The starting design is an antibody Fv, with a heavy chain (HC) and a light chain (LC), that sits across a largely helical patch of a glyoxalase/bleomycin resistance protein/dioxygenase from Actinomycetes.

Target sequence: MNAPTTTRPGAWPTLSYRDAEAAVRYLTEVVGFTESVVHPGGPDRPIAHAELLWPDGGGIMFGSEPTEPRWSGSAGGPGTGTAYLSTDDVAGVAARVAAAGWTVLRELAETDYGSREFAFLDPEGNAWSVGSYPGAQGG

Starting design: VH: QVQLVQSGAEVKKPGASVKVSCKAFGYTFTEFYLHWVRQAPGQGLEWVGWIKPKSGRTNYAQKFQGRVTMTRDTSISTAYMELSRLRSDDTAVYYCAREGGTFFGLAIWGQGTMVTVSS VL: DIQMTQSPSSVSASVGDRVTIACRASESVGKFFNWYQQRPGKAPQLLIYAADNLASGVPSRFSGSGSGTDFTLTINSLQPEDFATYYCQQNLQSPSTFGGGTKLEIK

All structures and outcomes here are computed, and none has been measured in a lab. Numbering runs sequentially along each chain, and binder residues carry the prefix HC or LC.

One side of the interface is charged: HC R57 forms salt bridges with target E21 and E35, HC K52 also pairs with E35, and HC E99, Y33 and W50 gather around target R25. On the more hydrophobic side, HC F103 and LC K31 and F32 meet the helix end around target A100, while LC L92 rests against target Y26 and P123.

What does HC T102K do, placing lysine in CDR-H3 where threonine has no lasting contact with the target? Predicted binding is stronger, and this variant becomes the current lead. The lysine just grazes target E29, while HC F104 loses contact with target Y26. Attraction between opposite charges, which needs no close packing, may account for the gain.

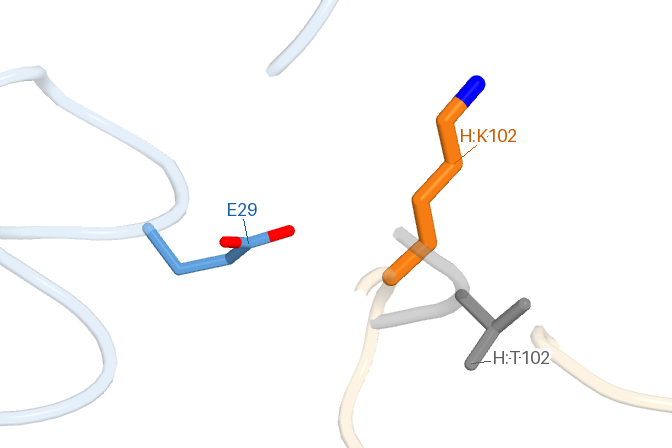
HC T102K beside target E29, with the old side chain in gray, the new one in orange and the target in blue. Throughout, dashed lines are the polar contacts of just the one model drawn; the text follows the consensus of the predictions, so the two can differ.

How does the charge reversal HC R57D fare, given that this CDR-H2 arginine pairs with target E21 and E35 and lies against V38? Computed binding goes down. The aspartate makes no persistent contact, and a new hydrogen bond from HC N59 to target E21 does not compensate. A short, negative side chain is probably a poor partner for these glutamates.

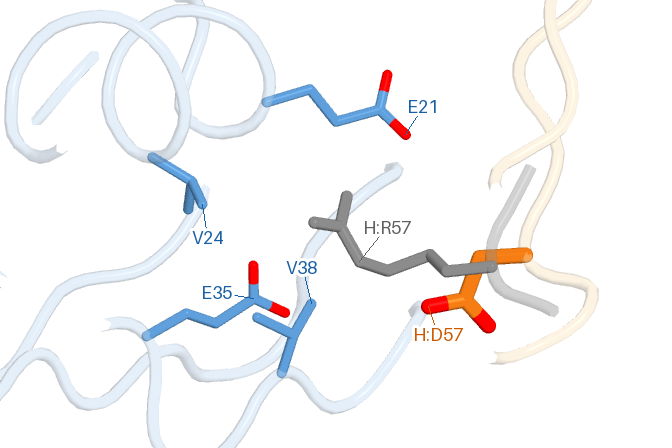
HC R57D with target E21, V24, E35 and V38.

In CDR-L1, LC F32 lies against target V30, A100 and W102, so what follows from LC F32N? The replacement is expected to hurt. Asparagine retains only a glancing contact with target A100. Being small and polar, it likely cannot cover this hydrophobic surface as the phenyl ring does.

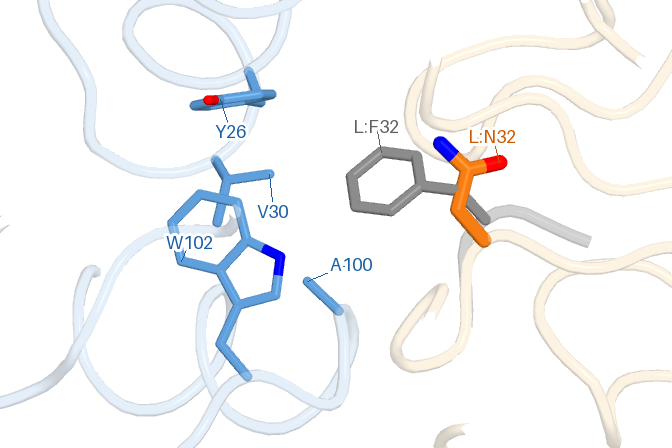
LC F32N with target Y26, V30, A100 and W102.

What about HC Y33R, which replaces the CDR-H1 tyrosine resting against target R25? Predicted affinity is lower. The new arginine forms a salt bridge with target E29 and still touches R25, but this brings like charges together. Their repulsion may outweigh the bridge, and HC W50 and LC F32 also lose contact with target R25 and V30, respectively.

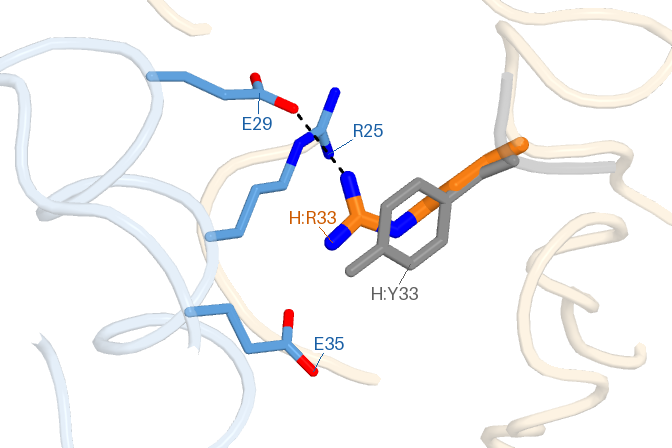
HC Y33R with target R25, E29 and E35.

What happens when HC K54E, HC F104V and LC Q93S arrive together? Beforehand, HC K54 in CDR-H2 has no regular partner, HC F104 in CDR-H3 touches target R25 and E29, and LC Q93 in CDR-L3 touches target D19. The calculation favors the combination, so all three replacements join HC T102K in the current lead.

Neither new HC residue holds a contact with the target, and the LC serine only brushes target D19 and A22. However, HC K102 now settles against target E29, and HC F103 reaches target V30. Removing a bulky ring may let CDR-H3 fit differently, but no single replacement can be given the credit.

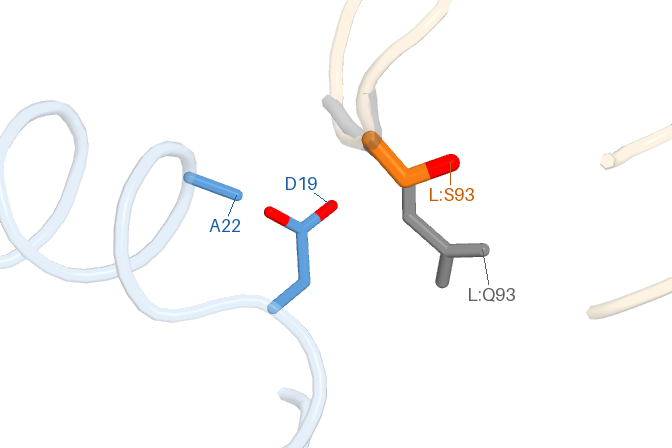
LC Q93S with target D19 and A22.

How does the trio HC Y33R, HC R57N and HC N59K compare? In the current lead, the tyrosine touches target R25, the arginine engages target E21, E35 and V38, and the nearby CDR-H2 asparagine touches target E21. Predicted binding is far weaker. The variant cannot be placed reliably on the target, so its contacts are unknown. Losing the arginine's salt bridges while repeating the disfavored HC Y33R is a plausible cause, though the effects cannot be separated.

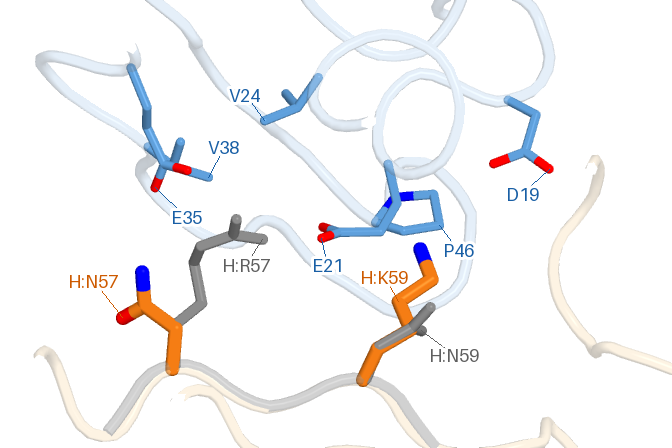
HC R57N and HC N59K, overlaid on the current lead's pose, with target residues including E21, E35 and V38.

LC K31 in CDR-L1 lies along target A99, A100 and G101, with its backbone hydrogen-bonded to that of A100, so how does LC K31T do? It is disfavored by the calculation. Threonine keeps the backbone bond and adds hydrogen bonds to the backbone of target A99 and A100, but its packing shrinks to A100 alone. Lysine's long reach across the helix end may be worth more than those extra bonds.

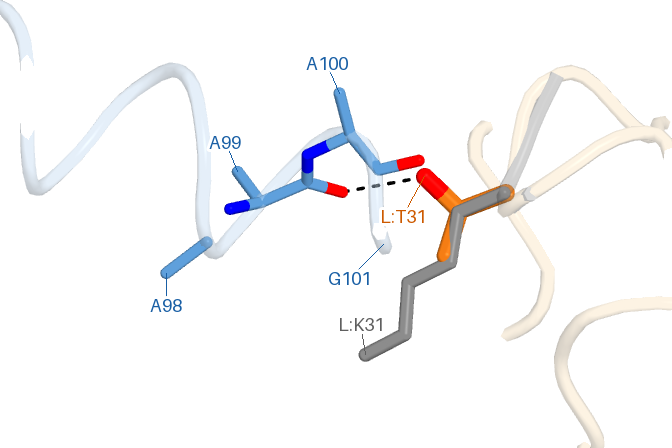
LC K31T with target A98, A99, A100 and G101.

What comes of combining HC W50N, LC L92M and LC S94Y? The CDR-H2 tryptophan touches target E21, while in CDR-L3 the leucine meets target Y26 and P123 and the serine's backbone hydrogen-bonds to target D19. Computed binding goes down sharply.

The new tyrosine keeps that bond and adds contact with target E21 and A22. However, the asparagine has no stable partner, the methionine misses target Y26, and HC R57 loses its salt bridge to target E21. These losses together probably explain the drop, with each replacement's share unresolved.

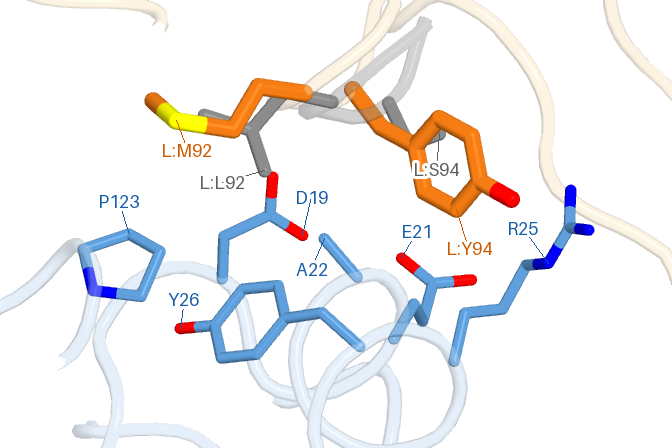
LC S94Y and LC L92M with target D19, E21, A22, R25, Y26 and P123.

Does it matter if HC Y33L exchanges the ring against target R25 for an aliphatic side chain? Predicted affinity is lower with leucine. It still touches target R25, and HC W50 regains contact there, so the contacts alone do not explain the result. Since both arginine and leucine fall short, a flat aromatic face may be what suits the target's positively charged guanidinium group.

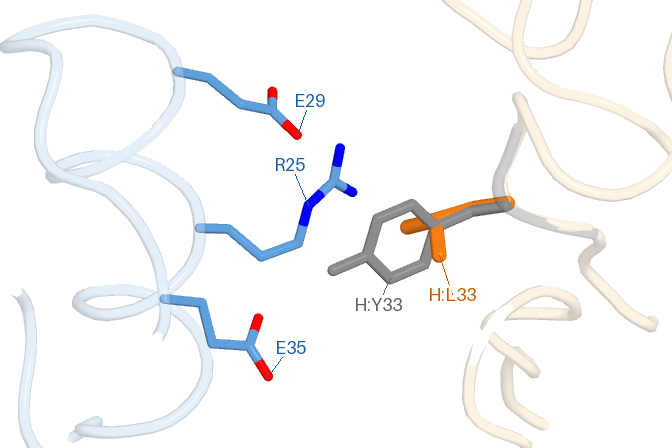
HC Y33L with target R25, E29 and E35.

Where the CDR-L3 serine only skims target D19 and A22, what is the effect of LC S93R? Computed binding is about the same, and the current lead keeps its serine. The arginine comes near the like charge of target R18 without an evident penalty, perhaps because this position lies at the rim, where water can screen charges.

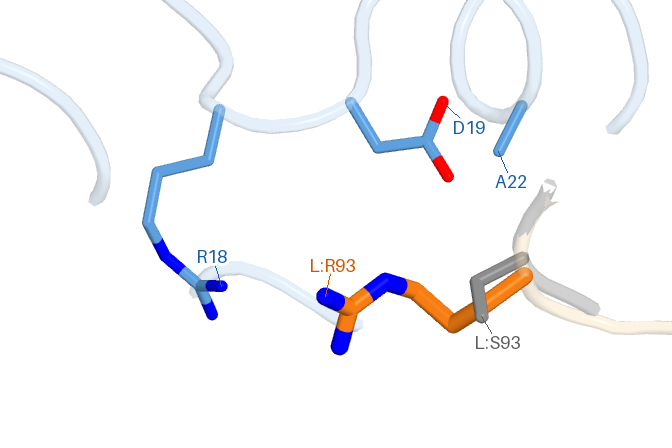
LC S93R with target R18, D19 and A22.

What if LC K31S puts a small polar residue in place of the lysine spanning target A99 to G101? This replacement is expected to hurt binding. Serine preserves the backbone hydrogen bond and the contact with target A100, but gives up A99 and G101. As with threonine, the side chain seems too short, although the missing charge could matter too.

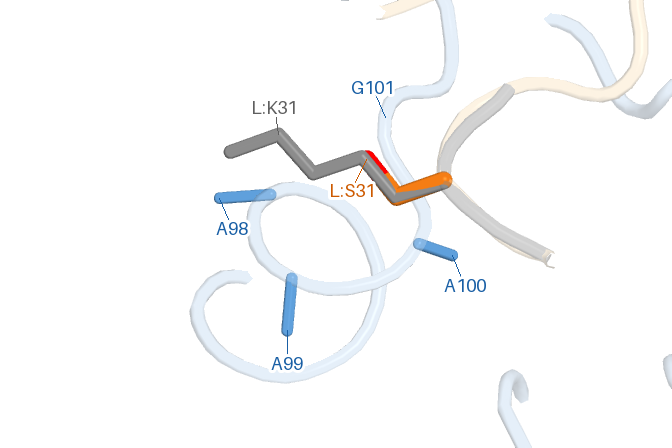
LC K31S with target A98, A99, A100 and G101.

And LC P95N, at a CDR-L3 proline that has no sustained contact with the target? Computed binding goes up, and the replacement is carried into the current lead. The asparagine does not engage the target either, but its neighbor LC S94 gains a further hydrogen bond to target D19. Proline restricts the backbone, so removing it may let the loop present that serine at a better angle.

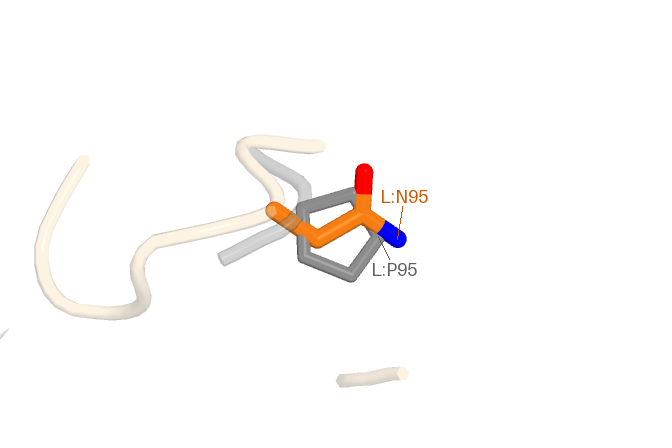
LC P95N, with no target residue near enough to be drawn.

How does a hydrophobic replacement, LC K31I, compare with the lysine that covers target A99 to G101 and shares a backbone hydrogen bond with A100? Predicted affinity is much lower. Isoleucine touches target A99 and A100 but loses both G101 and the backbone bond. HC F103 also loses its contact with target A99 and its backbone hydrogen bond to target E29. Threonine and serine both kept the bond to target A100, which may be why they cost less.

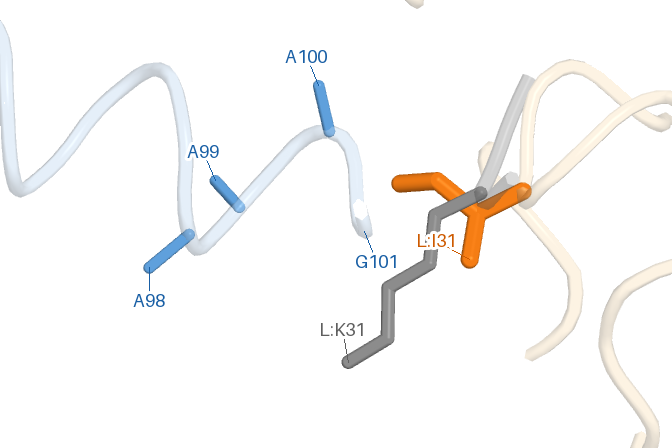
LC K31I with target A98, A99, A100 and G101.

What does LC S93K change, given the serine's faint contact with target D19 and A22? Predicted binding holds about level, so the replacement is not kept. Lysine touches the same residues just as lightly. Taken with the arginine variant, this suggests that the position has little to gain from a positive charge, despite the nearby aspartate.

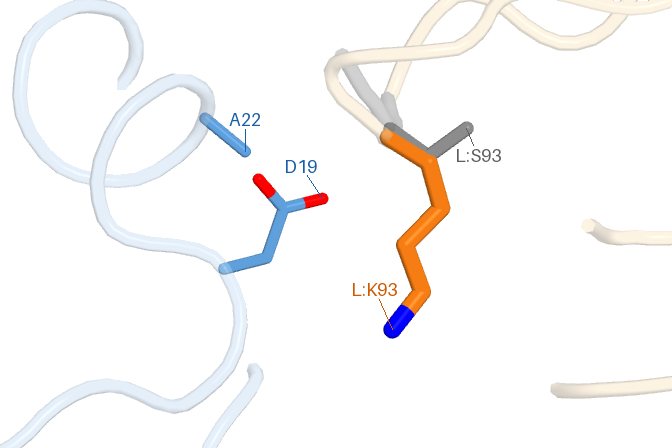
LC S93K with target D19 and A22.

HC F103 in CDR-H3 rests on target V30 and A99 while its backbone hydrogen-bonds to target E29, so what does HC F103R bring? The calculation shows no clear preference, and phenylalanine stays. Arginine lies against target V30 and A100 and hydrogen-bonds to the backbone of A99, while LC F32 picks up target Y26. The arginine's hydrocarbon stem and polar tip may together make up for the ring.

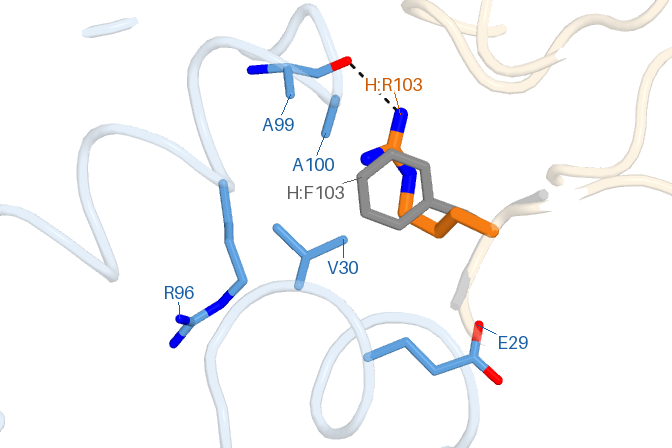
HC F103R with target E29, V30, R96, A99 and A100.

How does HC W50H fare, putting a smaller ring where tryptophan touches target E21? Predicted affinity is essentially unchanged, and the current lead stands. Histidine makes only slight contact with target R25, and HC F103 loses its backbone hydrogen bond to target E29. The contacts do not show what offsets these losses, but the full bulk of tryptophan appears dispensable.

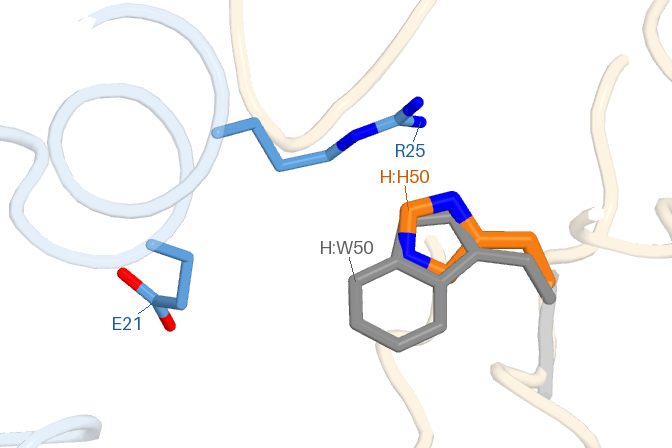
HC W50H with target E21 and R25.

The best design overall carries HC K54E, T102K and F104V together with LC Q93S and P95N. Its predicted binding is far stronger than that of the starting design, and its interface is modelled with confidence.

Final design: VH: QVQLVQSGAEVKKPGASVKVSCKAFGYTFTEFYLHWVRQAPGQGLEWVGWIKPESGRTNYAQKFQGRVTMTRDTSISTAYMELSRLRSDDTAVYYCAREGGKFVGLAIWGQGTMVTVSS VL: DIQMTQSPSSVSASVGDRVTIACRASESVGKFFNWYQQRPGKAPQLLIYAADNLASGVPSRFSGSGSGTDFTLTINSLQPEDFATYYCQQNLSSNSTFGGGTKLEIK

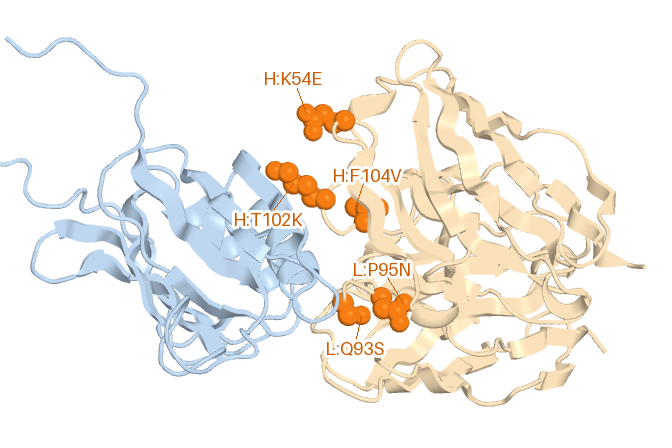
The whole final complex, with the target in pale blue, the binder in pale orange and side chains that differ from the start as orange spheres.

On the charged side of this target, the predictions favor a long, positive side chain at HC 57, where arginine bridges target E21 and E35, and an aromatic tyrosine at HC 33 against target R25. Lysine at HC 102, beside target E29, is also favored. The salt bridges from HC K52 to target E35 and from HC E99 to target R25 persist in the final model, although neither position was varied.

On the hydrophobic side, they favor phenylalanine at LC 32 against target A100 and W102, and lysine at LC 31 stretched across the helix end with its backbone hydrogen bond intact. In CDR-L3, LC L92 covers target Y26 and P123 and LC S94 bonds to target D19, apparently helped by asparagine at LC 95. HC E54, HC V104 and LC S93 are supported only as a set. There is room for arginine or lysine at LC 93, arginine at HC 103 and histidine at HC 50.

The predictions argue against an acid at HC 57, arginine or leucine at HC 33, a small polar residue at LC 32, and short or branched residues at LC 31, especially isoleucine. They also strongly disfavor the combined replacements that remove HC R57 or break its bridge to target E21. Where a side chain already fits this surface well, an added hydrogen bond or salt bridge is no assurance of stronger predicted binding.